# Fitting a minibinder to the helical surface of FliT

The surface covered here belongs to the flagellar protein FliT from Paenibacillus. It is built from helices that present aromatic and aliphatic side chains, interspersed with polar and charged ones. A 72-residue minibinder lies against it. All structures and binding effects described here come from computation, not measurement.

Target sequence: MSVDDYLDLLNYAKAIKDGQWQADIIERLKNLSAAAESPQIQEESVIELWSRFDAINIMIMKLFEKLRENEHSEQQFQWKEQLWELRLERSILSKKILNRYIRIR

Starting binder: SKEERERAKALLKMLLENNKAKVKELEEAEAAIRSSSPDTEDTREELEMISSMREFNKEVMKFMREMLRELQ

The two are predicted to dock like this:
């Protein structure tokens, strides 16, 4: 089943307001895009980059909040490890975002 | 194409507005932390990250504005 077939099904699921079916189709589209019928090397869209970047920033801010509010928690070490990993991924994503805009120049 | 240019302008304007809102949110978060949290290493690290987030959004906004001027 091709991407175009899934897009047609998504339009139909929207028309009958079947939210669960819409979510299932969206998940299948994400998986199909990752395993595309004809693999292509493509850069992520700028919208996808910002979405991932914003999600990481939100997770970082939530981890800092946990550190502040639970100063004596046994999970402090785990949260600091997660924070370090997210900061590294954030750094990678920020470079990808900047390169997207610098290349257009 | 002309249609691609118009879509690019609309996308950049949307992203620019989202970035403006994020900068404001980060400024408010920084002020709240400075006013209500003790000066600890963890608090300093949090403020440094918020500043980094804010500066990044401002830097990208500069490029977005430049690109919008070029698409005129």
């Amino acid at each position: 089943m091709s991407v175009d077939d899934y897009l047609d099904l998504l339009n139909y699921a929207k028309a009958i307001k079947d939210g669960q079916w819409q979510a299932d189709i969206i998940e299948r589209l994400k998986n199909l895009s990752a395993a595309a019928e004809s693999p292509q090397i493509q850069e992520e869209s700028v919208i996808e980059l910002w979405s991932r970047f914003d999600a990481i920033n939100i997770m970082i801010m939530k981890l800092f909040e946990k550190l502040r509010e639970n100063e004596h928690s046994e999970q402090q070490f785990q949260w600091k490890e997660q924070l370090w990993e997210l900061r590294l991924e954030r750094s990678i994503l920020s470079k990808k975002i900047l390169n997207r805009y610098i290349r257009i120049r | 194409s002309k249609e691609e240019r118009e879509r690019a302008k609309a996308l950049l304007k949307m992203l620019l507005e989202n970035n403006k809102a994020k900068v404001k949110e980060l400024e408010e978060a920084e002020a709240a932390i400075r006013s209500s949290s003790p000066d600890t290493e963890d608090t300093r690290e949090e403020l440094e990250m918020i500043s980094s987030m804010r500066e990044f959004n401002k830097e990208v906004m500069k490029f977005m504005r430049e690109m919008l001027r070029e698409l005129q």

The binder's second helix makes most of the contacts, running from target F64 past W50 to Y101, while its first helix lies by target I47 and W50. Each step makes substitutions in the binder and compares the result with the parent sequence, the best design up to that point.

## 1. K22G and M53Y

What happens with K22G in the first helix and M53Y in the second? Predicted affinity decreases sharply. Binder M53 rests against target N57, I60 and M61. The tyrosine turns instead toward target F53, D54 and N57, hydrogen-bonding to D54 but leaving the hydrophobic I60 and M61. That may be a poor trade, although glycine could also weaken the first helix.

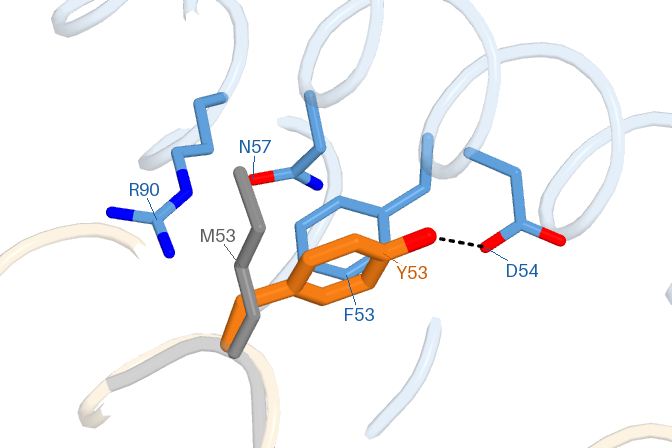
M53Y with target F53, D54, N57 and R90, showing the old side chain in gray, the new one in orange and target residues in blue. Throughout, dashed lines are the polar contacts of just the one model drawn; some don't hold up in repeat predictions, and the text doesn't count them.

## 2. N19I and E59I

Do isoleucines help, as N19I and E59I? The variant is a poorer predicted binder. Binder N19 touches target W50 and binder E59 touches target L98, but neither isoleucine keeps a lasting contact. The binder shifts, and its M64 also leaves W50. Added hydrophobicity seems of little use unless it reaches the target.

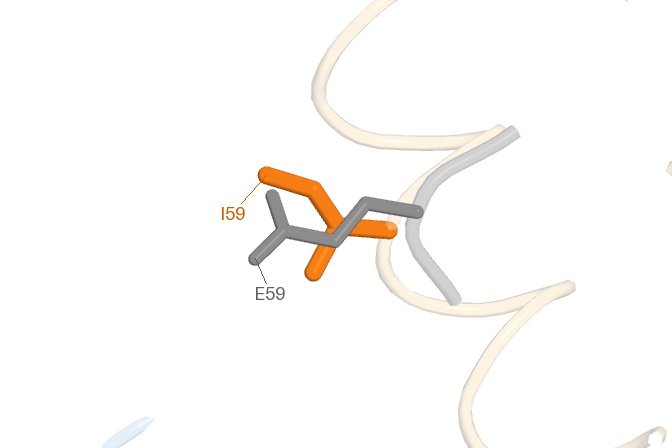
E59I, with no target residue near enough to draw.

## 3. L11K and F56I

How does the binder respond to L11K and F56I? It is predicted to bind far more weakly, and cannot be placed reliably. In the parent sequence, L11 covers target I47 and F56 sits among target W50, F53, S94, I97 and L98. A charge at the first site or a smaller side chain at the second could each spoil hydrophobic packing.

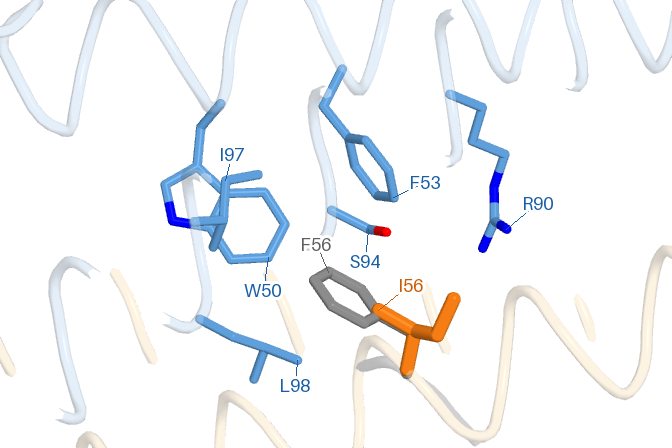
F56I with target W50, F53, I97 and L98.

## 4. F56W and M67V

What about F56W with M67V? The modelled interface deteriorates greatly. Tryptophan keeps the same target neighbours as phenylalanine, while valine only grazes target Y101 and I104, which methionine lies against. The larger ring may strain the fit, or valine may be too short; the pair leaves this open.

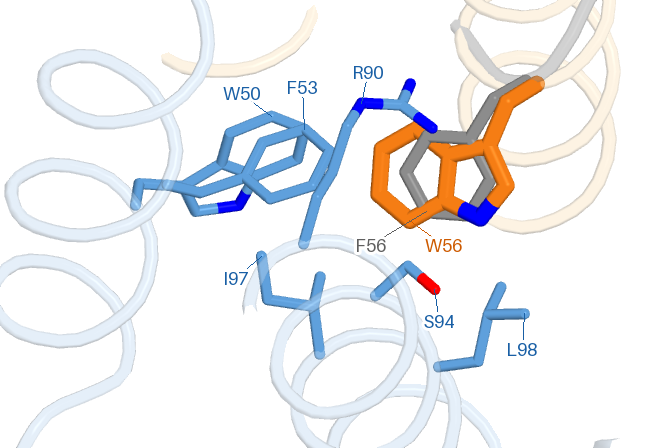
F56W with target W50, F53, I97 and L98.

## 5. L12F and E59W

Is there room for the rings of L12F and E59W? Predicted affinity decreases. Phenylalanine engages target Y101 and I104, where leucine only brushes Y101, and tryptophan adds target Y12 to the existing L98 contact. However, binder F63 leaves L98 and binder M64 leaves W50. The new bulk may displace packing that is worth more.

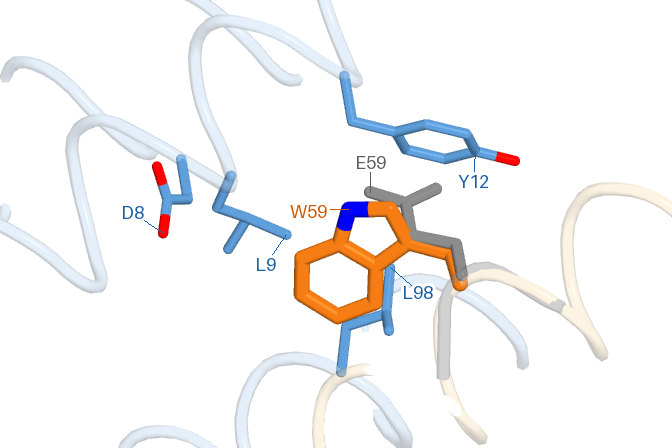
E59W with target D8, L9, Y12 and L98.

## 6. M14F and N57Y

What do M14F and N57Y bring? The variant is predicted to bind more tightly, and both substitutions enter the parent sequence. Binder N57 hardly reaches target W50 and F53. Tyrosine lies against both and hydrogen-bonds to target D54 and N57, its ring and hydroxyl suiting a spot where aromatic and polar residues meet. Binder F14, like the methionine before it, only skims target I47, so Y57 is the likelier contributor, though it is not tested alone.

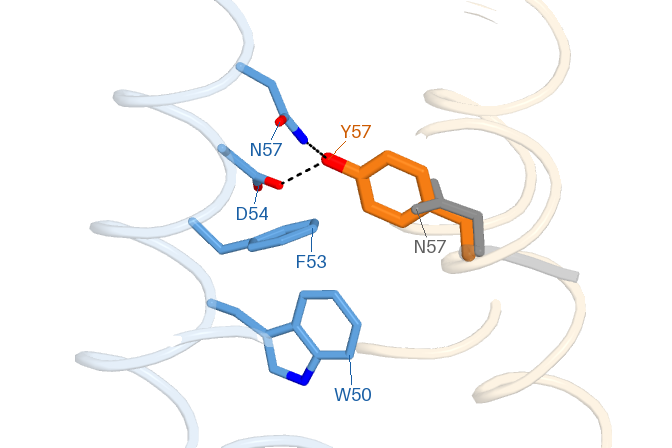
Binder N57Y with target W50, F53, D54 and N57.

## 7. E45R and F56H

Can the second helix take E45R and F56H? The result is a much poorer predicted binder, with no dependable docking arrangement. Histidine puts a polar ring into the largely hydrophobic site of binder F56. Arginine reverses the charge of binder E45, which lies against target F64 in an arginine-rich region. Either could be costly.

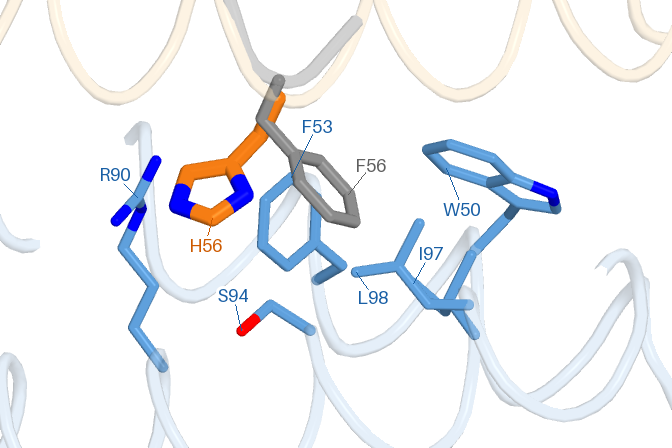
F56H with target W50, F53, I97 and L98.

## 8. V60D and M67L

Where do V60D and M67L lead? Predicted affinity decreases steeply, and the binder's position becomes uncertain. Binder V60 nestles among target W50, I97 and Y101, where aspartate would probably bury an unpaired charge. That looks more disruptive than swapping leucine for methionine beside target Y101.

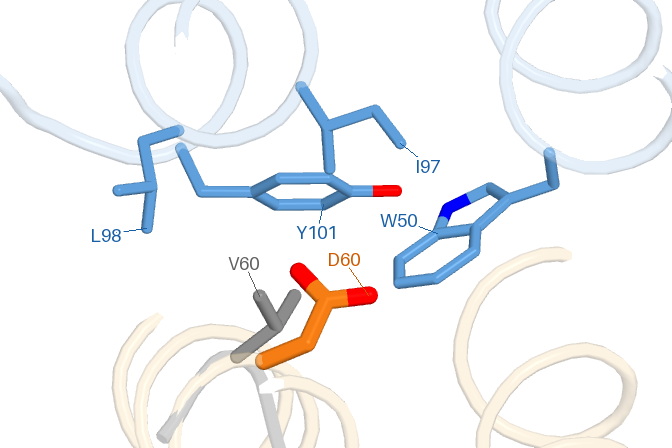
V60D with target W50, I97, L98 and Y101.

## 9. K22P and F63I

What follows from K22P and F63I? The modelled interface deteriorates severely. Binder K22 now lies against target D54, which proline scarcely reaches. Binder F63 covers target L98, Y101 and I102, whereas isoleucine makes only glancing contacts. Proline also lacks the backbone hydrogen that a helix needs, so it may distort the first helix.

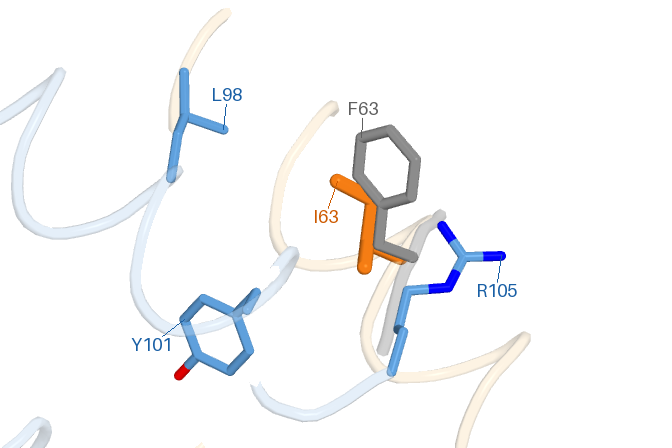
F63I with target L98, Y101 and R105.

## 10. V60S and E70R

How do V60S and E70R fare? Predicted affinity is essentially unchanged, and the parent sequence stays. Serine keeps target W50 but gives up I97 and Y101, and arginine loses the salt bridges from binder E70 to target R103 and R105. New hydrogen bonds, from binder N18 to target D54 and binder S52 to target R90, may compensate.

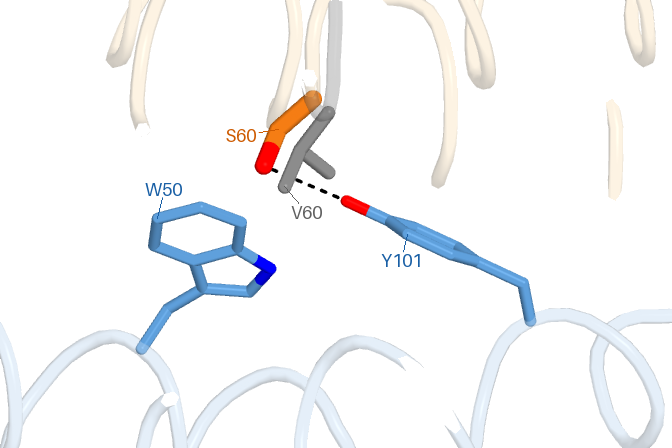
V60S with target W50 and Y101.

## 11. Y57L and F63Y

What is the effect of Y57L with F63Y? The variant is predicted to bind more weakly. Leucine still touches target W50 but loses F53 and the hydrogen bonds to target D54 and N57. Tyrosine at binder position 63 keeps phenylalanine's contacts, which points to position 57 as the probable cause.

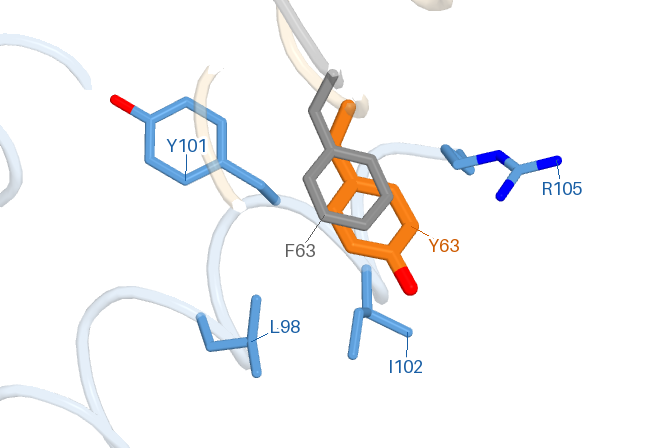
F63Y with target L98, Y101, I102 and R105.

## 12. E45D and Y57R

Would E45D and Y57R serve? They make a poorer predicted binder. Aspartate retains the contact with target F64. Arginine touches target F53 and forms a salt bridge with D54, but loses W50 and the hydrogen bond to target N57. As with leucine, supplying only part of tyrosine's chemistry appears insufficient.

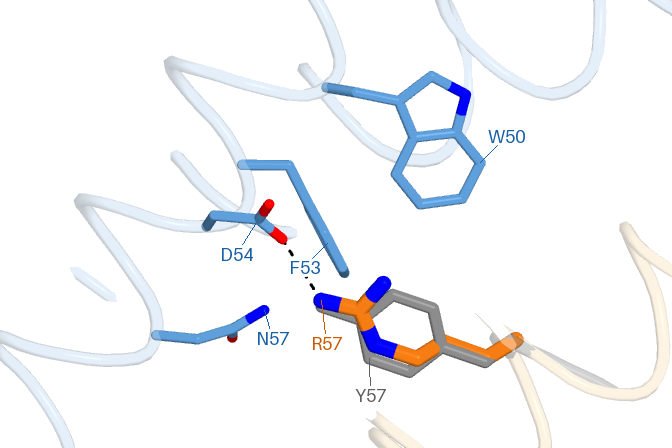
Y57R with target W50, F53, D54 and N57.

## 13. S52E and F63I

What if F63I comes with S52E? The modelled interface is about as good as before, and neither substitution is kept. Binder position 52 still hydrogen-bonds to target R90 through its backbone, which needs no particular side chain. Isoleucine holds target Y101 and I102 while losing L98. Its tolerance here suggests that proline drove the loss in step 9.

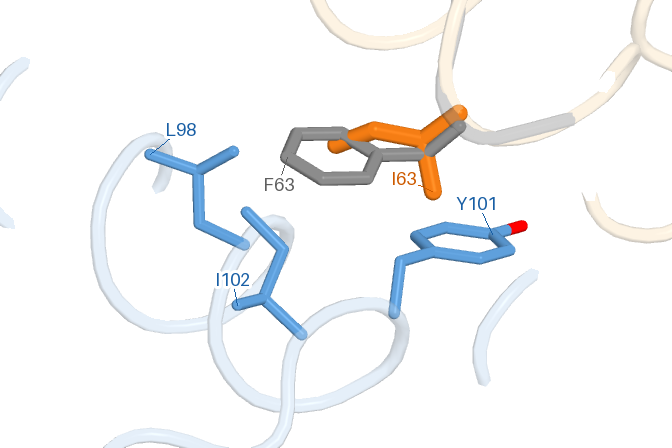
F63I with target L98, Y101 and I102.

## 14. L12F and E45Q

And if L12F is paired with E45Q? Predicted affinity decreases greatly. The substituted positions keep their contacts, position 12 faintly with target Y101 and position 45 with target F64. Elsewhere, binder V60 leaves target I97, and binder F63 and M64 both leave Y101. The local contacts do not explain this loosening.

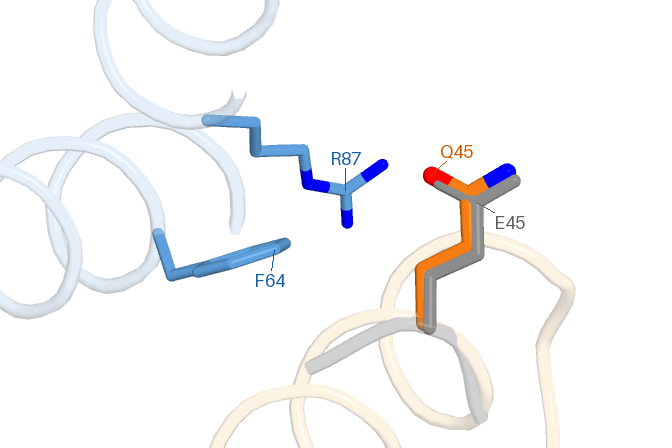
E45Q with target F64 and R87.

## 15. D42V and V60I

What comes of D42V and V60I in the second helix? The modelled interface improves, and both are carried forward. Binder D42 only brushes target F64 and K80, whereas valine settles against target L67. Isoleucine keeps the contacts with target W50, I97 and Y101 and adds L98, though binder F56 lets go of that residue. Both plausibly improve the hydrophobic fit, and their contributions cannot be separated.

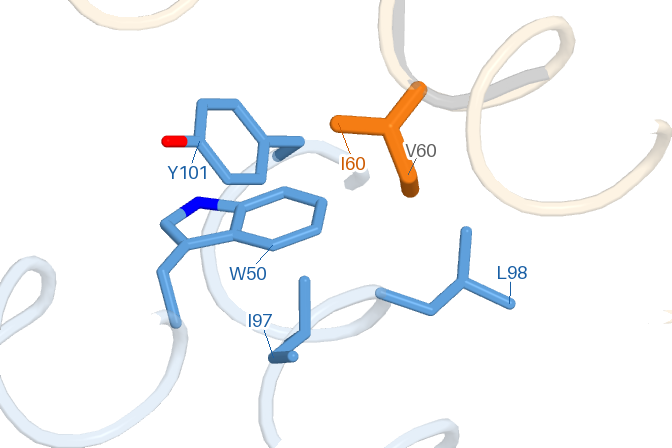
V60I with target W50, I97, L98 and Y101.

## 16. A8E and M67I

How do A8E and M67I compare with the parent sequence? They give a better predicted binder and are retained. Glutamate just reaches target E43, where alanine has no lasting contact, and isoleucine touches target Y101 more lightly than methionine does. These contacts do not account for the gain.

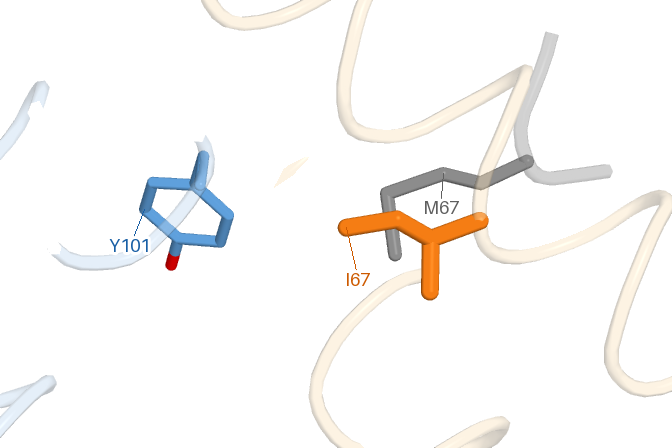
M67I with target Y101.

## The resulting design

The best design carries A8E, M14F, D42V, N57Y, V60I and M67I. It is predicted to bind far more tightly than the starting binder, with a confidently modelled interface.

Final binder: SKEEREREKALLKFLLENNKAKVKELEEAEAAIRSSSPDTEVTREELEMISSMREFYKEIMKFMREILRELQ

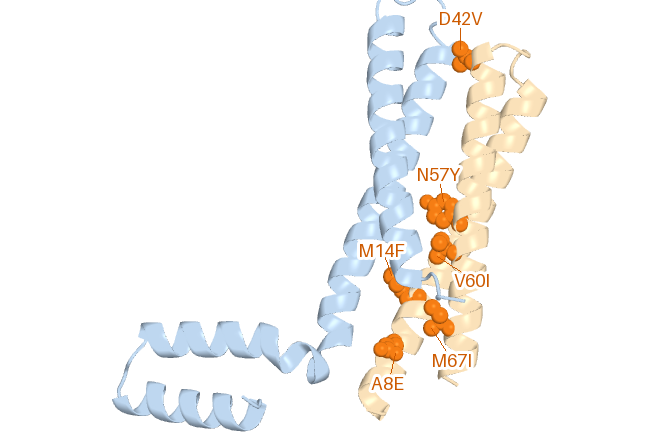
The final complex, with the target in pale blue, the binder in pale orange and side chains that differ from the start as orange spheres.

## What this surface wants

The predictions favor a hydrophobic core around target W50, F53, I97, L98 and Y101, supplied by binder F56 and I60 and flanked by L15, F63 and M64. Tyrosine suits position 57, meeting the aromatic patch while hydrogen-bonding to target D54 and N57. In the first helix, L11 covers target I47, N19 meets W50 and K22 lies by D54.

Further along the target, the modelled interface uses flexible hydrophobic side chains: binder M53 and I50 at target M61, and binder M49 at target F64. Binder V42 meets target L67, E45 rests against F64, and E46 pairs with R68.

Because substitutions come in pairs, the cautions are inferences. The predictions favor keeping F56 and E45, since every variant replacing either does worse. They also argue against aspartate at position 60, glycine or proline at 22, and large rings at 12, 53 or 59, where new contacts can come at the expense of existing ones.